Target, a bacterial HigB family toxin of a type II toxin-antitoxin system: MHIISRKKLLEAAREHGGIDAPLDSWYRTAKSAQWKNLQEVRQTYSYADGVPVGERVFTVFNISGNSFRLVTEIYYDDQTILIRHVLTHAEYDKGGWKK

Starting nanobody: QVQLVESGGGLVQPGGSLRLSCAASRSSLIYLKSGWYRQAPGKERESVASHFIDGDLIYADSVKGRFTISRDNAKNTVYLQMNSLKPEDTAVYYCTTRALGSPQRSWGQGTQVTVSS

Predicted starting complex, target first:
Amino acid sequence: MHIISRKKLLEAAREHGGIDAPLDSWYRTAKSAQWKNLQEVRQTYSYADGVPVGERVFTVFNISGNSFRLVTEIYYDDQTILIRHVLTHAEYDKGGWKK
Amino acid sequence: QVQLVESGGGLVQPGGSLRLSCAASRSSLIYLKSGWYRQAPGKERESVASHFIDGDLIYADSVKGRFTISRDNAKNTVYLQMNSLKPEDTAVYYCTTRALGSPQRSWGQGTQVTVSS
């Protein structure tokens, strides 16, 4: 799928030590994937979560086990993933990213 | 809803050129993707060219080096410059856009391109 953007993943890796490899692994997997719905995403990332916020749905991935959350928007009919946030577990649970 | 108005289709000889235009009705929207699809008789609709918000461009292999997608932000218009046209480029060409956060794409009505001697 087309990912917008790897730059945001690289910035997060500079800010948070130890997540370079798991984010790069996610990026390579998602770039080569042709996911058509959340069910297909969950075949690879069984704990991926679809979170509705208003009319939008965010797809949230676990990174480094339970330590980080990768918050995305997936446009399946455009085969495009928009990177929104890379958050610590604590930042994610506060819900500020839903604004 | 975004309304898309396509223009520039027509009949052209092999080796000729055409420029398609697609004007969008709402300049205040942020567009994730603008692009062109085509559908030939008896075939499935296929992606031709895409212009993404990050500036990336994607082309179908069959049109690389011959077609160029571009965007004029001031006019809120997407163009497809088609050079070195071949009979296999004959199709209805559809403009499409995805506004950021929109659950659905917007589509134009289509414009016919016919490449024939």

The site comprised the target's strand residues H2, I3, I4, R56, E73, Y75, T80, L82 and R84 and helical residues D77 and D78. Each chain is numbered sequentially, without an antibody numbering scheme, and all mutations were in the nanobody. All structures and binding effects came from computation, not experiment.

## Mutant 1

D56->Y and I58->K in CDR2 were combined with S102->A in CDR3. D56 had rested against target H2, I58 had grazed it, and S102 had grazed target Y75. The mutant was predicted to bind better and became the running best. Y56 lay against the histidine, A102 stayed marginal, and K58 made no lasting contact. An aromatic ring may suit the histidine, but no single mutation could be credited.

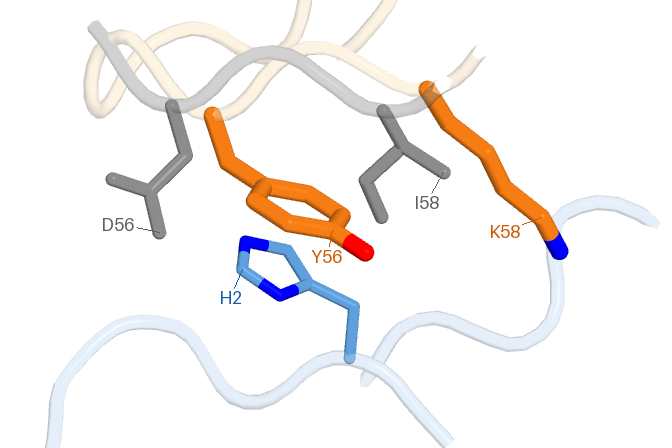
D56->Y and I58->K near target H2, with old side chains in gray, new ones in orange and target residues in blue. In every panel, a dashed line is a polar contact in that particular model; the text follows the consensus of the predictions, so the two can differ.

## Mutant 2

F52->V (CDR2) replaced a ring that lay against target H2, and L100->S (CDR3) a leucine that only brushed target R56, E73, Y75 and L82. The result was a large predicted loss. The nanobody adopted a different pose, with V52 on target L82. S100 contacted target Y75 and hydrogen-bonded to target E73 and, backbone to backbone, to target V57. These new bonds apparently did not compensate for the original arrangement.

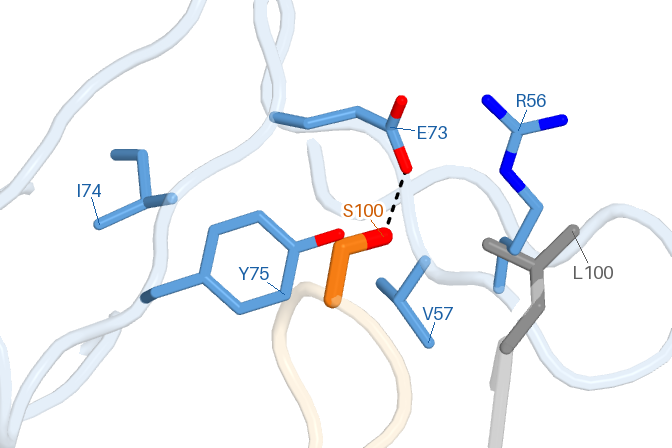
L100->S with target R56, V57, E73 and Y75, the old binder laid onto the new pose.

## Mutant 3

This mutant carried D54->T (CDR2) and R98->W (CDR3). D54 had hydrogen-bonded to target H2 and contacted I4, while R98 had lain against target Y75 and formed salt bridges with D77 and D78. It underperformed badly in silico, and no reliable pose emerged. Tryptophan cannot pair with aspartates as arginine does, although either mutation could have been responsible.

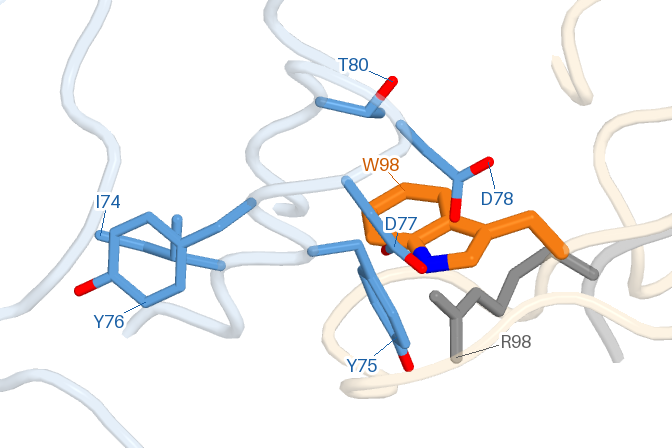
R98->W with target Y75, D77, D78 and T80, the mutant laid onto the earlier pose.

## Mutant 4

Y56->Q removed the ring beside target H2, and G101->A added a methyl group to a CDR3 residue whose backbone hydrogen-bonded to target Y75. The pair was predicted to weaken binding greatly. Q56 still contacted the histidine, but A101 lost the hydrogen bond and only skimmed target R56 and Y75. Nanobody L32 also left target T80. Glycine may permit a backbone shape or close approach that alanine cannot.

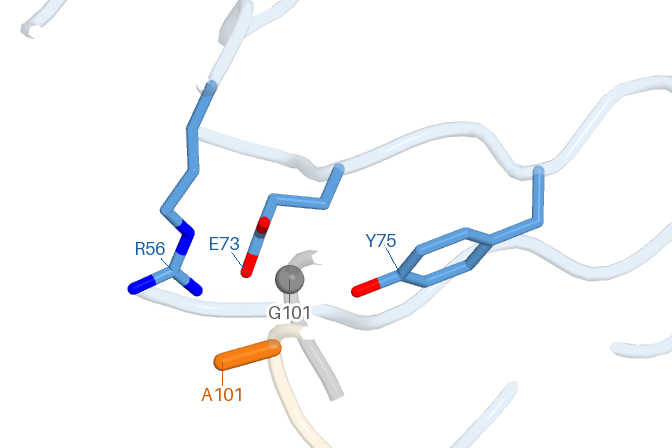
G101->A with target R56, E73 and Y75.

## Mutant 5

R98->Y, G101->F and R105->N all lay in CDR3. Both arginines had formed salt bridges with target D77 and D78, and G101 had supplied the backbone bond to target Y75. Predicted binding was far worse, and the complex could not be modelled with confidence. Removing both positive charges while enlarging the glycine probably stripped the loop of its main anchors.

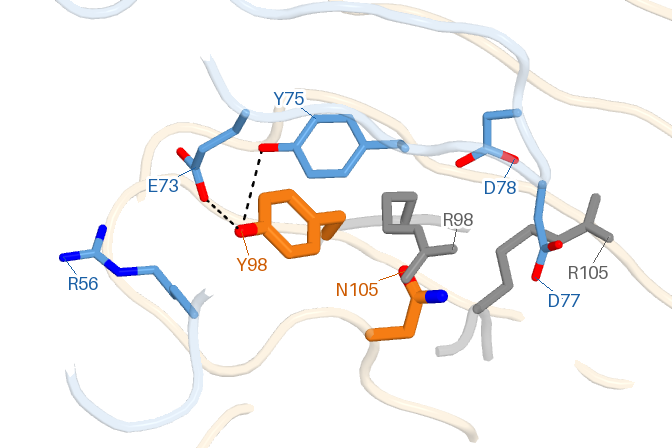
R98->Y and R105->N with target Y75, D77 and D78.

## Mutant 6

L100->A shortened the leucine loosely adjoining target R56, E73, Y75 and L82, and R105->E reversed a charge paired with target D77 and D78. A large predicted loss followed. A100 only brushed target R56 and Y75, E105 sat close to the likewise negative target D78, and nanobody L32 lost target T80. Charge repulsion was a likely contributor.

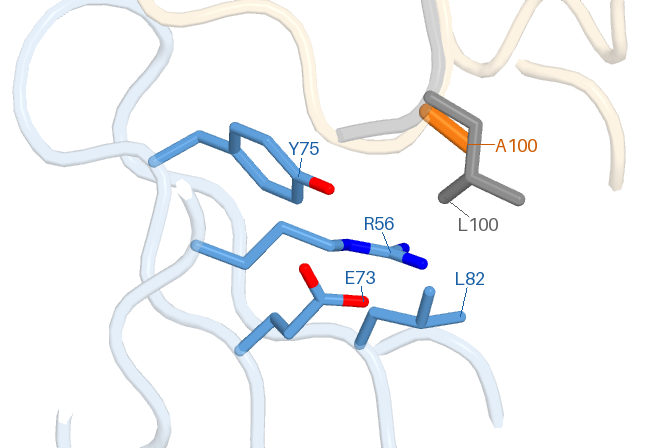
L100->A with target R56, E73, Y75 and L82.

## Mutant 7

R105->L alone replaced the arginine bridging to target D77 and D78. The mutant was predicted to bind worse. L105 scarcely reached either aspartate, and nanobody L32 again lost target T80. Because leucine introduces no repulsion, this result suggested that the salt bridges themselves were valuable.

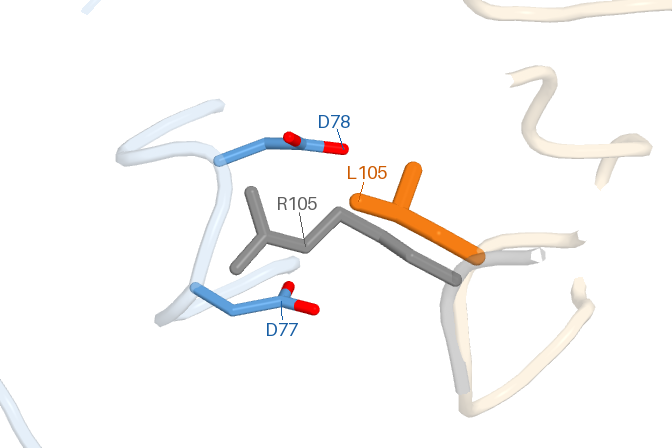
R105->L with target D77 and D78.

## Mutant 8

G101->L was the sole mutation, at the residue whose backbone bonded to target Y75. It was predicted to weaken binding sharply. L101 leaned on target R56, but the hydrogen bond disappeared, as did the contact between nanobody L32 and target T80. Together with the alanine and phenylalanine mutants, this suggested that a side chain here disturbs the seating of the loop.

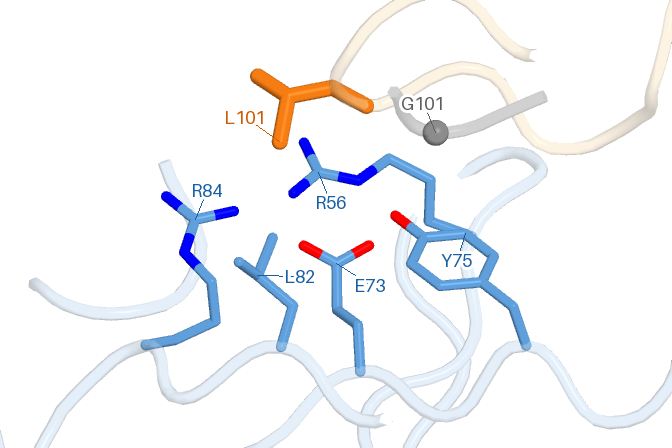
G101->L with target R56, E73, Y75, L82 and R84.

## Mutant 9

L32->Q (CDR1) was paired with D54->T. L32 had sat against target Y75 and T80, and D54 had contacted target I4 and hydrogen-bonded to H2. The mutant greatly underperformed in silico and had no dependable pose. A polar amide may fit the leucine's patch poorly, and threonine may not reproduce the aspartate's bond, but the effects were not separated.

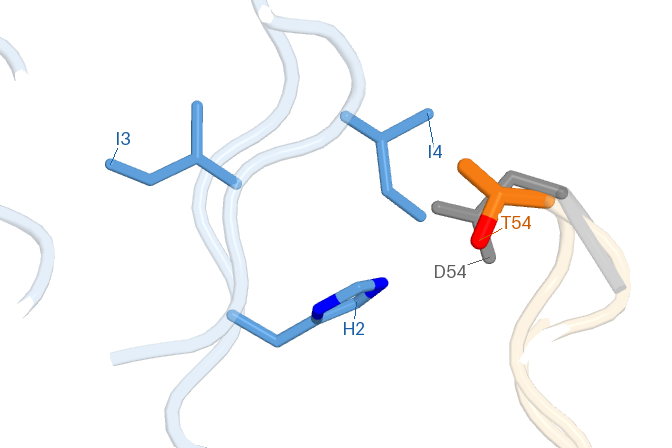
D54->T with target H2, I3 and I4, the mutant laid onto the earlier pose.

## Mutant 10

F52->L and L100->F exchanged residue types between the position against target H2 and the one lightly touching target R56, E73, Y75 and L82. The predicted loss was large, and the placement of the nanobody became uncertain. Position 52 may need its ring, position 100 may lack room for one, or both.

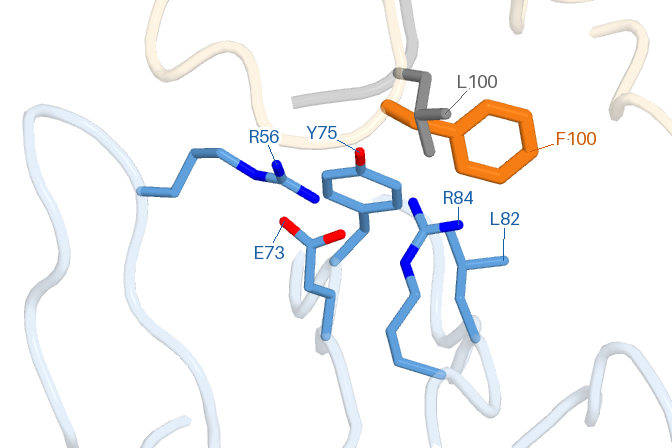
L100->F with target R56, E73, Y75, L82 and R84.

## Mutant 11

L100->V alone altered the leucine that made glancing contact with target R56, E73, Y75 and L82. This mutant outperformed the running best in silico and replaced it. V100 settled against target L82. The compact, branched side chain probably fitted that hydrophobic surface better than leucine. Serine, alanine and phenylalanine had been tried here only alongside other mutations.

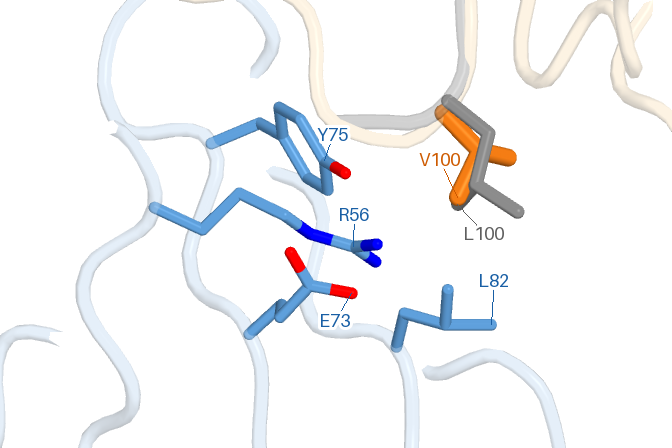
L100->V with target R56, E73, Y75 and L82.

## Mutant 12

I53->L (CDR2) changed a residue resting on target I4, and A99->V (CDR3) one that grazed target Y75. The pair was predicted to strengthen binding and was carried forward. L53 and V99 kept those same contacts. Elsewhere, nanobody L32 gained target L82, while nanobody K33 lost its salt bridge to target D78. A small adjustment in hydrophobic fit may explain the predicted gain, which could not be assigned to either mutation.

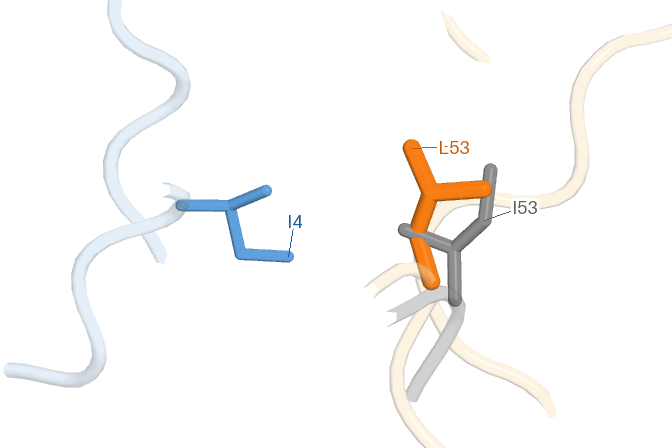
I53->L with target I4.

## Mutant 13

K33->R (CDR1) accompanied A102->T. K33 had lain against target D78 and hydrogen-bonded to its backbone, and A102 had been at the edge of target Y75. Predicted binding was essentially unchanged, so the running best was retained. R33 kept the lysine's contacts and added a salt bridge to target D78, while T102 remained peripheral. Another charge pair here evidently offered little net benefit.

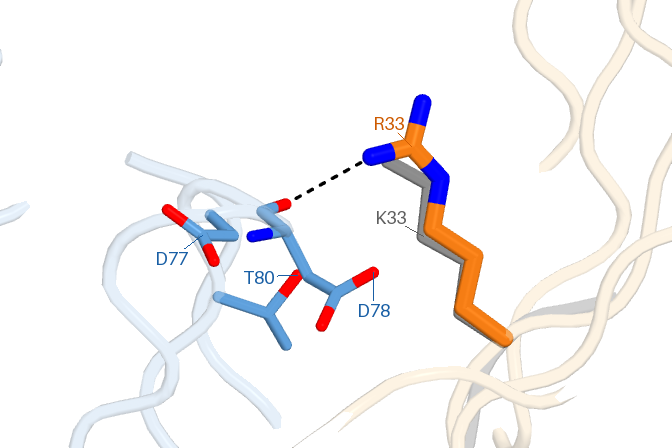
K33->R with target D77, D78 and T80.

## Mutant 14

This mutant combined L32->Y, F52->I and Y56->V. L32 had contacted target Y75, T80 and L82, and both aromatic residues had flanked target H2. It was predicted to bind far worse, with no trustworthy pose. Tyrosine may have crowded the leucine's site while the histidine lost its aromatic neighbours, though the individual effects were unresolved.

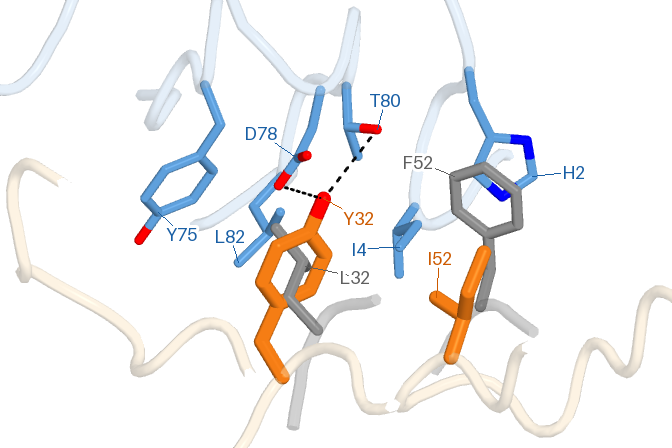
L32->Y and F52->I with target H2, I4, Y75, T80 and L82.

## Mutant 15

K33->I replaced the lysine that contacted target D78 and bonded to its backbone, and A102->I enlarged a residue skimming target Y75. The outcome was a predicted loss. I33 lay against target D78 and T80 without the hydrogen bond, I102 made no persistent contact, and nanobody L32 lost target T80. I33 may have displaced its neighbour, but a cost from I102 could not be excluded.

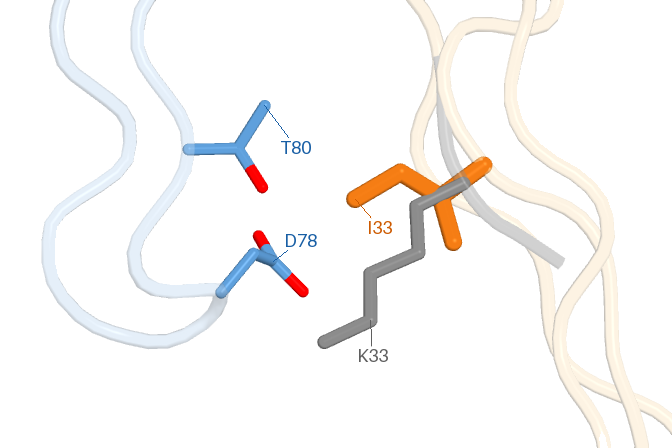
K33->I with target D78 and T80.

## Mutant 16

K33->V changed the same lysine at target D78, and Y56->D restored the starting residue beside target H2. The mutant performed about equally in silico and was not adopted. V33 and D56 kept contact with those respective partners, although position 33 lost its hydrogen bond and nanobody D54 no longer pressed against the histidine. Neither the lysine nor the tyrosine therefore seemed essential. The predicted loss in mutant 15 more likely reflected isoleucine's bulk, at either position, than the missing bond.

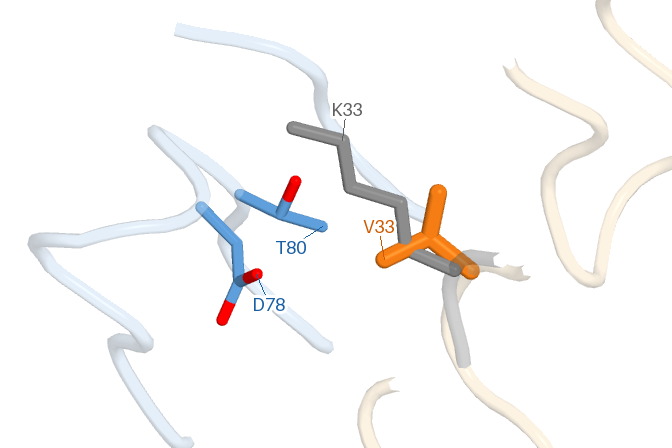
K33->V with target D78 and T80.

## Mutant 17

L32->S, L53->V and R98->Y affected all three loops. L32 had rested on target Y75, T80 and L82, L53 on target I4, and R98 on target Y75 and D78, with a salt bridge to the latter. The mutations were predicted to weaken binding severely, and no convincing pose was found. Shrinking two hydrophobic residues while removing a charge pair probably left too little support.

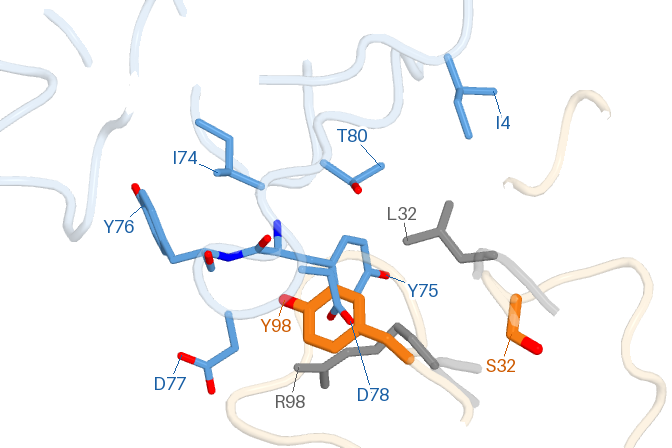
R98->Y and L32->S with target Y75, D77, D78 and T80, the mutant laid onto the earlier pose.

## Mutant 18

L53->Y and Y56->W enlarged the residues against target I4 and H2, respectively, and R98->A removed the arginine that lay on target Y75 and bridged to D78. The mutant underperformed by a wide margin in silico and could not be placed reliably. Every mutant lacking R98 had fared similarly, suggesting that it mattered, although each also carried other mutations.

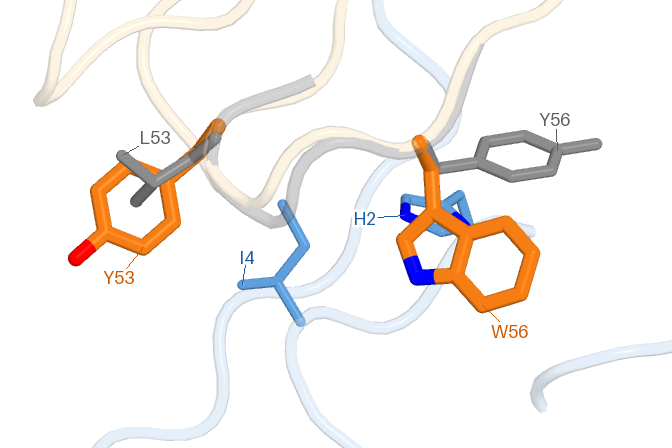
L53->Y and Y56->W with target H2 and I4, the mutant laid onto the earlier pose.

## Final design and target preferences

Mutant 12 was the best design overall: QVQLVESGGGLVQPGGSLRLSCAASRSSLIYLKSGWYRQAPGKERESVASHFLDGYLKYADSVKGRFTISRDNAKNTVYLQMNSLKPEDTAVYYCTTRVVGAPQRSWGQGTQVTVSS

It carried I53->L, D56->Y, I58->K, A99->V, L100->V and S102->A. It was predicted to bind far better than the starting nanobody, and its interface was modelled with confidence.

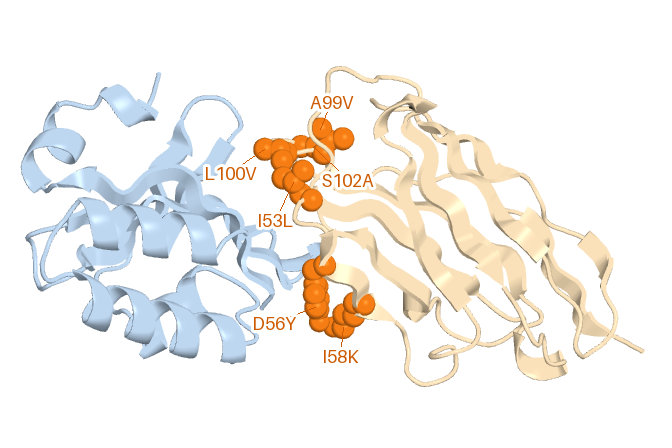
The final complex, with the target in pale blue, the nanobody in pale orange and side chains that differ from the start as orange spheres.

The predictions favored positive charge facing target D77 and D78, supplied by nanobody R98 and R105, and glycine at nanobody position 101, whose backbone bonded to target Y75. Single mutations supported the roles of R105 and G101, whereas the evidence for R98 came from combinations.

They also favored moderately sized aliphatic residues in the nanobody: V100 against target L82, L32 across target Y75, T80 and L82, and L53 on target I4. Beside target H2, they favored keeping the ring of nanobody F52 and the hydrogen-bonding D54. Of these, only V100 was tested alone. Nanobody positions 33, 56 and 102 appeared more tolerant, accepting arginine or valine, aspartate, and threonine, respectively, in paired mutations.

The predictions argued against any side chain at position 101, neutral or acidic replacements for the two CDR3 arginines, and probably polar or bulky residues at positions 32 and 100. An added hydrogen bond or salt bridge did not by itself bring a predicted gain.